# Minibinder design against a diatom NADH:ubiquinone oxidoreductase intermediate-associated protein 30 domain-containing protein

Target sequence: MRTFTIMKRFLLILFLASSTWAFLPNKKSTAPTALASKERKPWDVFRFVSQSSKFVPSPFSSKALKQRVKPNDVLWKASSPSFKFAPLDDVVMGGASSSTFANGVWQGTVTDANNGGFIGIRNTPNFDWDLSACRGLELTLRRRKGPSVSRFKVGIRDSTDFNGLVWAASFDLPTATKKIRIPFDKLTPTKFATVVSGVELNRSNVVGLQLIYSKFEYGGELNPKFTLGDVDLEILEIRAY

Starting minibinder: GEEALKKILDIFKERFVEYSQQTPIGQKIAKKHADGSEDEFFILQLKELAENNPGVDKNLIKALIALIKKE

Computed backbone of the complex, before any changes:
């Protein structure tokens, strides 16, 4: 049963949009049934719009100023963060995975309920980095629990278009602190679920950064180091090099 | 109004793009329509959302599909 009348939901959707801001199986899985059955909320358009609107440009959003980045500049640090990360979990499409990001720590639970199987975080609002003097990103990460090794994906975006390319790379993390270097020339451009060719990263216009823990890598390939359950990942620092 | 629906549709589109990269059903839909129009991709995703989530307002889904077809 819905928590709101159709009329109230419809009017709230129109109000949020009109105001232009201004308001839900895997052989490698461990215990998927118990995780899948926990607290799956009915899908709700108001919750969806509220959770998702942070990532869609609005008329009230100010344009980010271009930041010219030198090698070894700190782009993000947990002790004094320059932007926020917000969840991109499968719950917004009806899955039951969820996560939070607070005090530099990404904590969540991944389930495969209702065709789900991922959690993510992405910067909000957009920044505008000129990284043309740099070779890549360096992430200092600390994984505090879970399987001995897990494979994550990092993605960057060089366009504010919602269907723009995501330039991605996978990397493996032990349950420890590790520095990971992601060279720009090792990123794989993707659109939707496919690898694309004949494109180059616009290093002078990097506007988005995301981390994903997902059942899939790219091109339909399964993540061989994916396990359902708890995720606990601290981001200590993001630096250009 | 139609402007409000268009903004809601933009939010769905952004989330469907990410969903297709990260889930089995999204991967299947994306591969099936790799040579098809983006509009058909989004229409199929909206239908999938409605079928798998009983709480979804089906009149809203119909309105969003109609808006895609007009564009």

All structures and binding changes described here are computational predictions, not experimental observations.

## Step 1: K13N+Y19W+D57N

K13N+Y19W+D57N is predicted to destabilize the complex severely. In the starting binder's first helix, Lys13 rests against target Phe162 and Tyr19 against target Met93, while loop residue Asp57 has no steady partner. Tryptophan may be too bulky at 19, but the variant has no reliable pose to show which mutation matters.

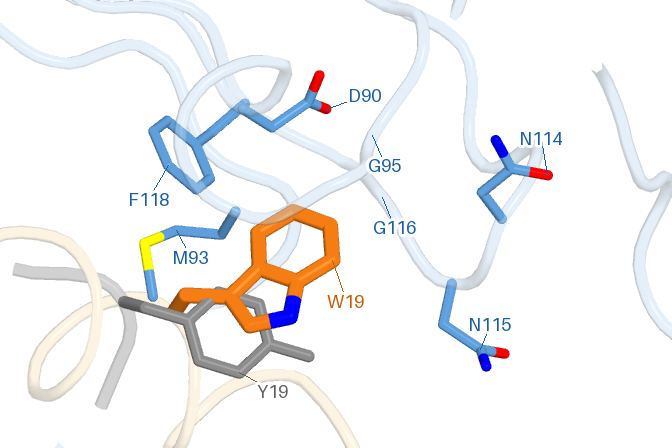
Y19W near target Met93, Asn115 and Phe118, with the old side chain gray, the new one orange and target residues blue. Dashes in these pictures mark polar contacts in a single prediction; some don't hold up in repeat predictions, and the text doesn't count them.

## Step 2: F42Y+N53V

The pair F42Y+N53V is predicted to stabilize the complex, and both mutations are kept. Binder position 42, in helix 3, moves from target Phe162 to Phe192. Loop residue 53 gives up hydrogen bonds to target Arg40 and Asn114, but still touches Trp43 and adds Met93. Valine plausibly suits these nonpolar neighbors, though neither mutation is tested alone.

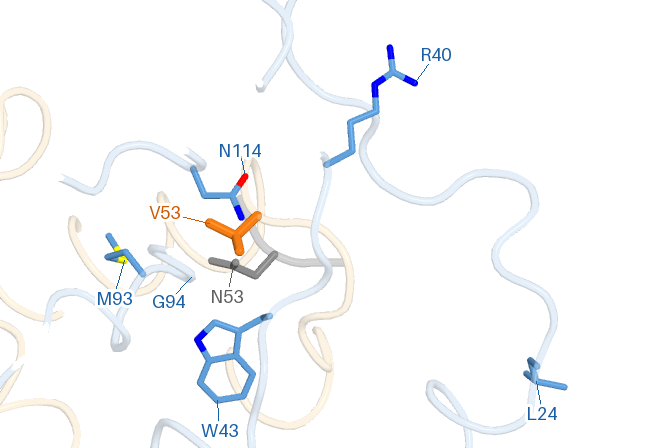
N53V beside target Arg40, Trp43, Met93 and Asn114.

## Step 3: K13E+Y42F

With K13E+Y42F, the model predicts strong destabilization and cannot place the binder with confidence. Binder Lys13, which lay against target Phe162, reverses charge, and Tyr42, against target Phe192, loses its hydroxyl. The starting design held a pose with Phe42, so suspicion leans toward Glu13.

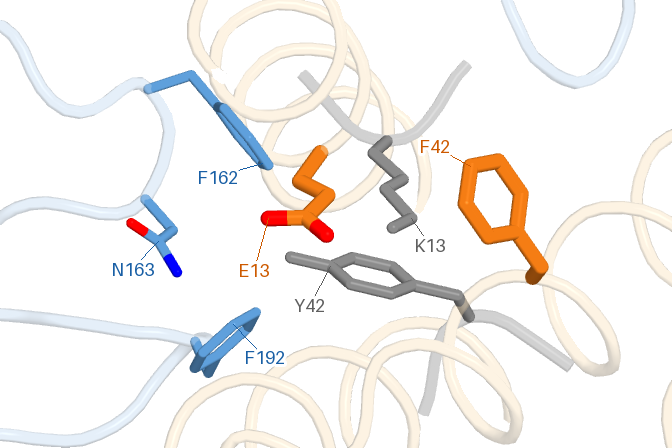
Y42F and K13E, overlaid on the earlier pose, near target Phe162, Asn163 and Phe192.

## Step 4: F12W+E48P

F12W+E48P is also predicted to be highly destabilizing, leaving no dependable pose. Binder Phe12 had fitted against target Trp43, Phe48 and Val92, and Glu48 against target Met93. A larger ring could crowd that hydrophobic patch, while proline, which lacks a backbone NH, could disrupt helix 3.

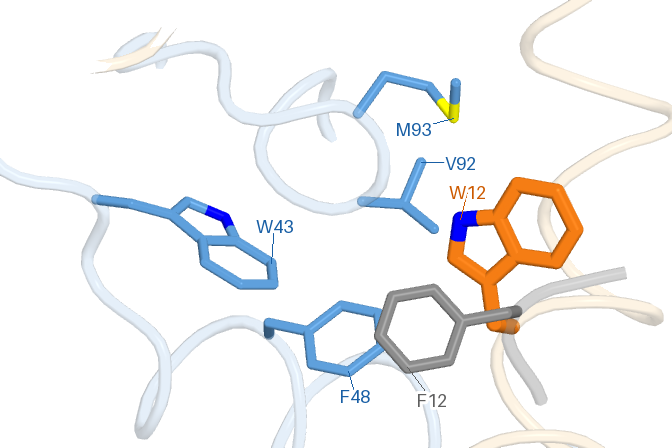
F12W among target Trp43, Phe48, Val92 and Met93.

## Step 5: E14D

On its own, E14D is predicted to stabilize the complex and joins the best design so far. Binder Asp14 keeps glutamate's salt bridge to target Arg122 and its contact with Phe162. Nearby, binder Ile8 and Asp10 pick up target Phe10 and Phe162 respectively, and binder Arg15 hydrogen-bonds to target Gln51. The shorter acid may let helix 1 settle more snugly.

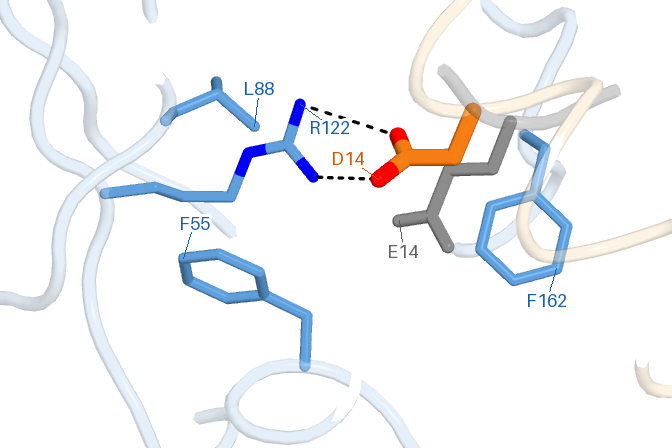
E14D with target Phe55, Leu88, Arg122 and Phe162.

## Step 6: Y42S

A large predicted destabilization follows from Y42S alone, and the binder's placement becomes uncertain. Binder Tyr42 had leaned on target Phe192. Serine retains a hydroxyl but removes the ring, which suggests that this position depends on bulk or aromatic packing.

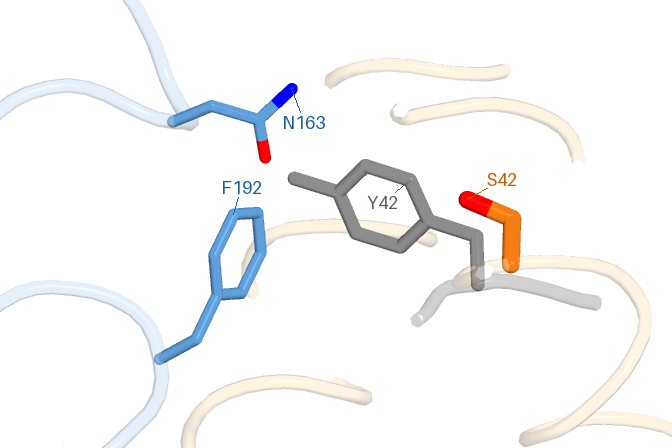
Y42S near target Asn163 and Phe192.

## Step 7: I11R+D57W

I11R+D57W is predicted to destabilize the complex sharply. Binder Ile11 had touched target Leu14, Phe48 and Val56, whereas arginine only grazes Val56. Binder Trp57 trades aspartate's contact with target Ile6 for Ile13, Leu14, Ala17 and Val45. The pose shifts, breaking the salt bridge from binder Asp14 to target Arg122 and bringing binder Arg15 near that same positive charge. These costs apparently outweigh the new packing.

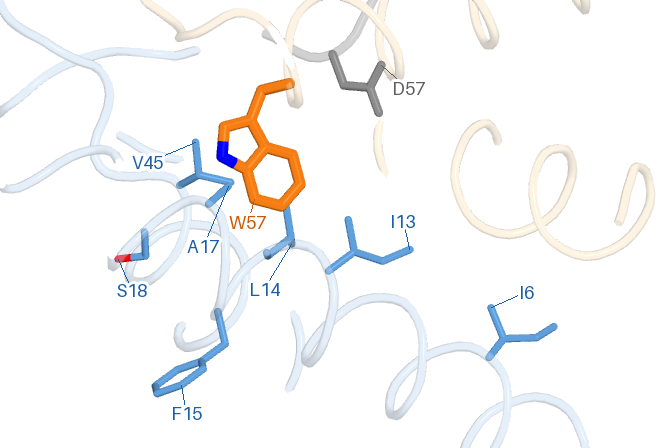
D57W beside target Ile6, Ile13, Leu14, Ala17 and Val45.

## Step 8: I11A+Q21E+E38D

Together, I11A+Q21E+E38D are predicted to destabilize the complex. Binder Ala11 retains only target Phe48 from isoleucine's contacts. Binder Glu21 keeps glutamine's hydrogen bond to target Thr190 and adds bonds to the backbone of Phe192 and Ala193. Binder Asp38 preserves glutamate's links to target Asn163, Lys191 and Phe192. Binder Tyr19, Thr23 and Gln45 each lose some packing, but no single cause stands out.

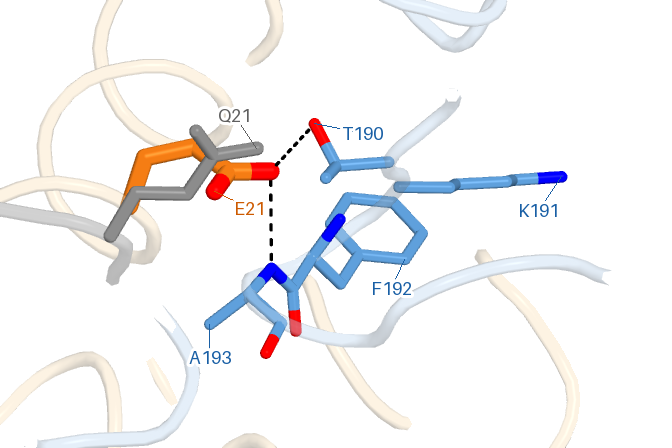
Q21E beside target Thr190, Lys191, Phe192 and Ala193.

## Step 9: I8R+D10N+V53N

For I8R+D10N+V53N, the prediction is severe destabilization, with no trustworthy pose. Binder Ile8 had touched target Phe10 and Leu11, Asp10 target Phe162, and Val53 target Trp43 and Met93. Replacing two hydrophobic side chains with charged or polar ones is a plausible cause, though the neutralized Asp10 may contribute.

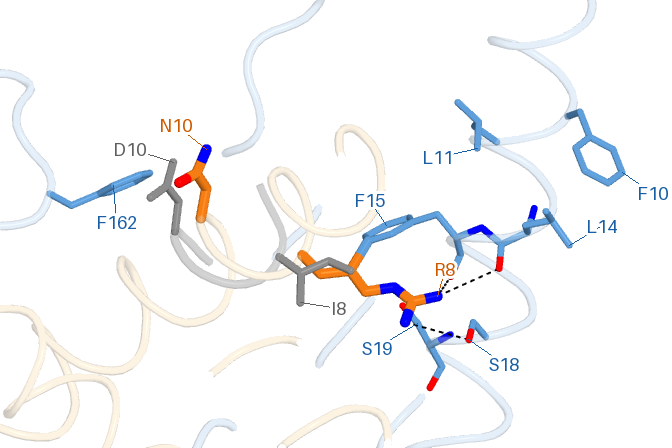
I8R and D10N near target Phe10, Leu11 and Phe162.

## Step 10: K7F+Q21E

K7F+Q21E is predicted to make the complex less stable. Binder Lys7 had no steady partner, whereas phenylalanine reaches target Phe10, Ser53 and Val56. Binder Glu21 holds on to target Thr190 and adds a hydrogen bond to the Ala193 backbone. Binder Tyr19 and Gln27 lose their packing against target Asn115 and Phe216, respectively, so gains at one end may cost fit at the other.

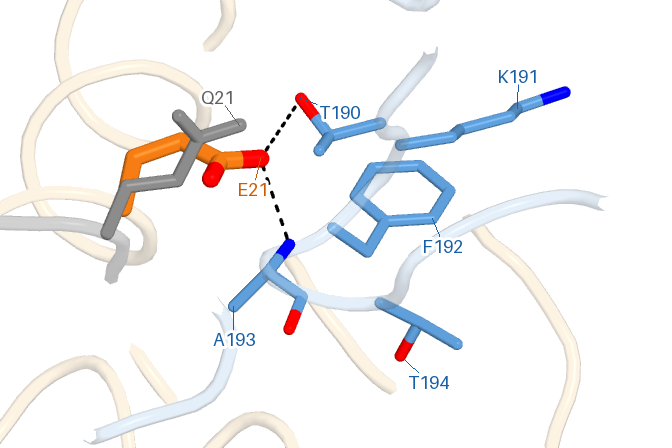
Q21E near target Thr190, Phe192 and Ala193.

## Step 11: D14E+S20G

The model expects D14E+S20G to destabilize the complex greatly and finds no convincing pose. Binder Asp14 had paired with target Arg122, while Ser20 only brushed target Phe192 and Ala193. Glu14 supported a pose in earlier designs, so glycine probably adds to the damage by loosening helix 1.

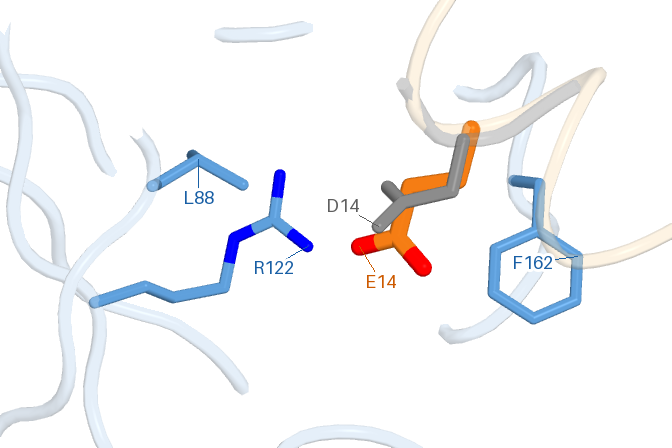
D14E, overlaid on the earlier pose, near target Leu88, Arg122 and Phe162.

## Step 12: I11A+Q21E+Q22N

I11A+Q21E+Q22N is predicted to stabilize the complex, and all three mutations carry forward. Binder Ala11 again touches only target Phe48, and Glu21 exchanges target Thr190 for a hydrogen bond to the Ala193 backbone. Binder Asn22 loses target Ile212, keeps Phe118 and the bonds to Lys153 and Ser214, and adds one from its own backbone to Ser214. Step 8 shares the first two mutations, so the difference lies in shortening residue 22, retaining Glu38, or both.

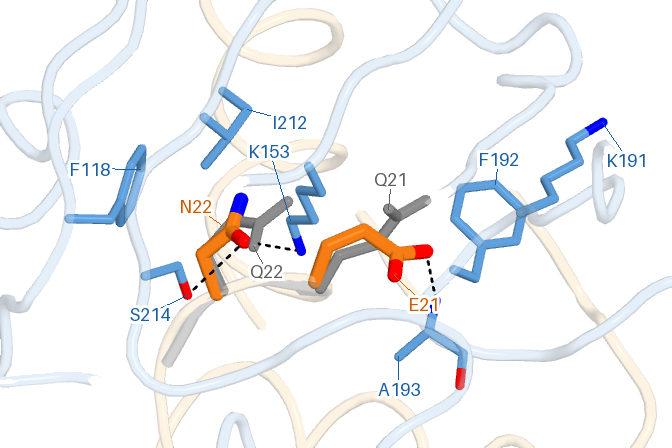
Q22N and Q21E with target Phe118, Lys153, Ala193, Ile212 and Ser214.

## Step 13: G1S+V17P+D39N

Marked destabilization is predicted for G1S+V17P+D39N, whose pose is unresolved. Binder Gly1 and Asp39 had no steady target contacts, and Val17 only skimmed target Phe162, Asn163 and Phe192. Proline is the likeliest cause, since it could kink helix 1 amid its main binding residues.

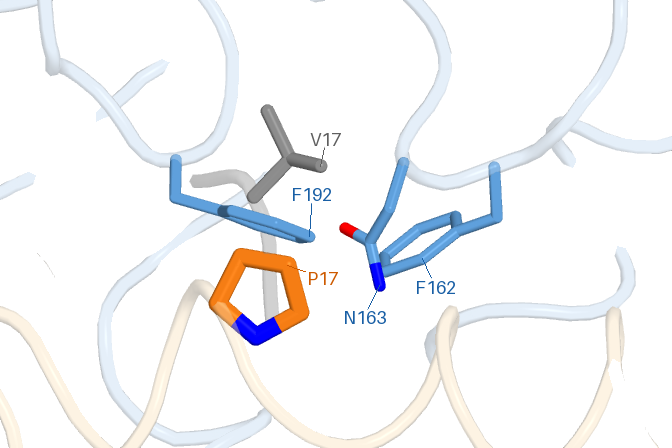
V17P near target Phe162, Asn163 and Phe192.

## Step 14: G1S+K7F+F41V

G1S+K7F+F41V is predicted to destabilize the complex heavily. Binder residue 1 stays free, and Phe7 reaches target Ile13, Ser53 and Val56, where lysine only grazed Val56. Binder Val41 loses phenylalanine's contact with target Phe192. The pose moves, and binder Phe12, Phe16 and Tyr19 all leave target Val92, suggesting that the ring at 41 helps hold the binder in position.

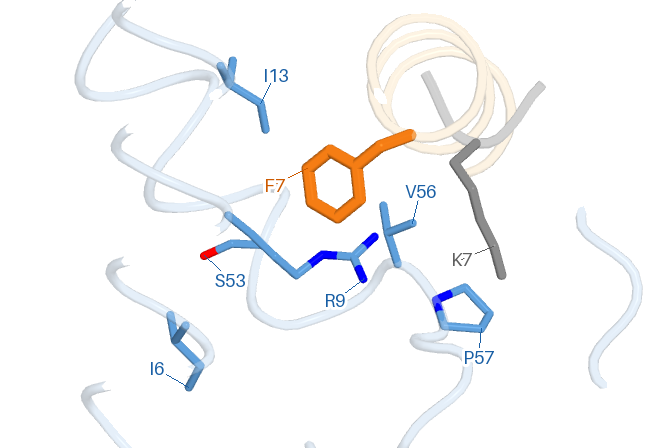
K7F near target Ile13, Ser53 and Val56.

## Step 15: K7F+R15Q

K7F+R15Q leaves predicted stability essentially unchanged and is not adopted. Binder Phe7 touches target Val56 more fully than lysine did. Binder Gln15 keeps target Phe48, Gln51 and Val92 and bonds to Ser52, but loses Leu88 and arginine's bonds to the Gln51 and Asp89 backbones. The mutations may offset each other, or each may matter little.

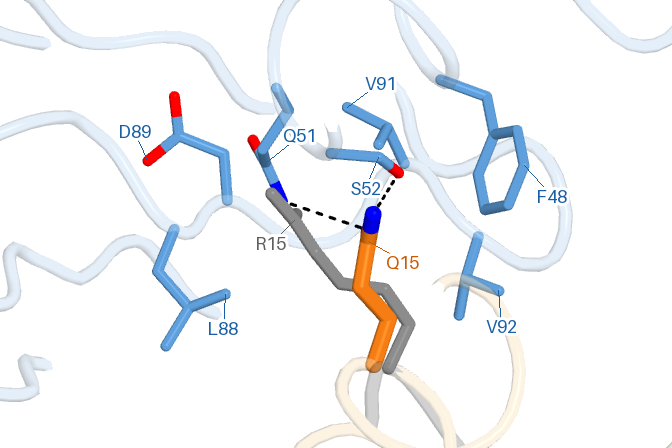
R15Q among target Phe48, Gln51, Ser52, Leu88, Asp89 and Val92.

## Step 16: V56A+L67E

Predicted stability falls with V56A+L67E. Binder loop residue Val56 had rested on target Trp43, which alanine scarcely reaches, and binder Asn22 loses its backbone bond to target Ser214. Position 67 has no steady target contact in either form, though a charge there could unsettle the binder's helix 4.

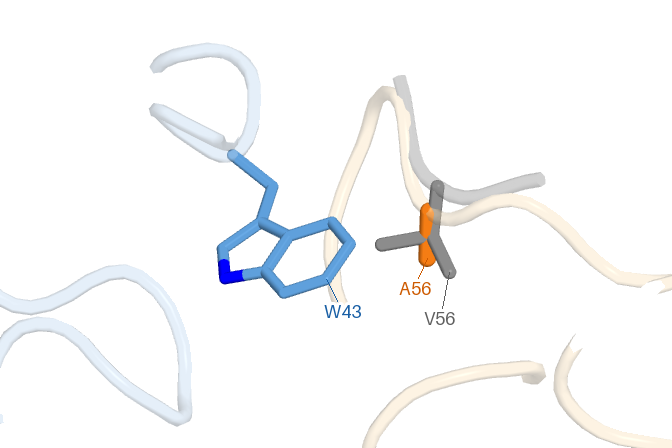
V56A beside target Trp43.

## Step 17: Q27K+E38T+V56I

Q27K+E38T+V56I is predicted to destabilize the complex. In binder helix 2, Lys27 keeps target Phe216 and adds a hydrogen bond to the Gly220 backbone. Binder Ile56 touches target Trp43 as valine did. Binder Thr38 still contacts target Asn163 and Phe192 but forfeits the Asn163 hydrogen bond and the Lys191 salt bridge, the most plausible cost.

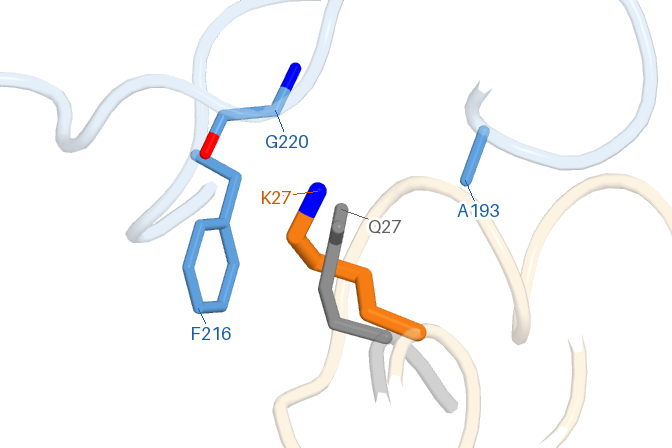
Q27K near target Ala193, Phe216 and Gly220.

## The resulting design

The best design overall comes from step 12 and carries I11A+E14D+Q21E+Q22N+F42Y+N53V. It is predicted, with a confidently modelled interface, to form a much more stable complex than the starting binder.

Final sequence: GEEALKKILDAFKDRFVEYSENTPIGQKIAKKHADGSEDEFYILQLKELAENVPGVDKNLIKALIALIKKE

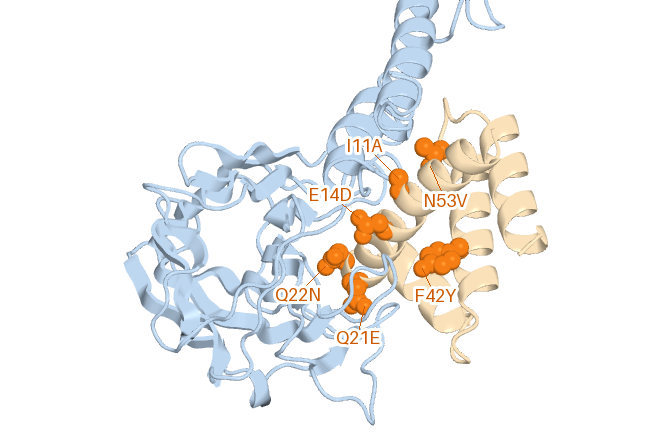
The final complex, with the target pale blue, the binder pale orange and the side chains that differ from the start as orange spheres.

## What the predictions favor

The models favor nonpolar cover for two target regions. Binder Phe12, Phe16, Tyr19, Leu49, Val53 and Val56 cover the patch formed by target Trp43, Phe48, Val92 and Met93. Aromatic rings at binder positions 41 and 42 meet target Phe192.

Polar contacts complete the interface. Binder Asp14 and Glu18 pair with target Arg122, and position 14 prefers the shorter acid. Binder Glu38 pairs with target Lys191, while the amide at binder position 22 bonds to target Lys153 and Ser214. Binder position 15 accepts arginine or, alongside Phe7, glutamine.

The clearest change to avoid is a small side chain at binder position 42. Evidence from combined mutations also argues against shrinking 41 or 56, placing arginine at 8 or 11, replacing Lys13 or Glu38, and putting proline or glycine inside the helices. Extra hydrophobic contacts from positions 7 and 57 bring no predicted gain in the combinations tried.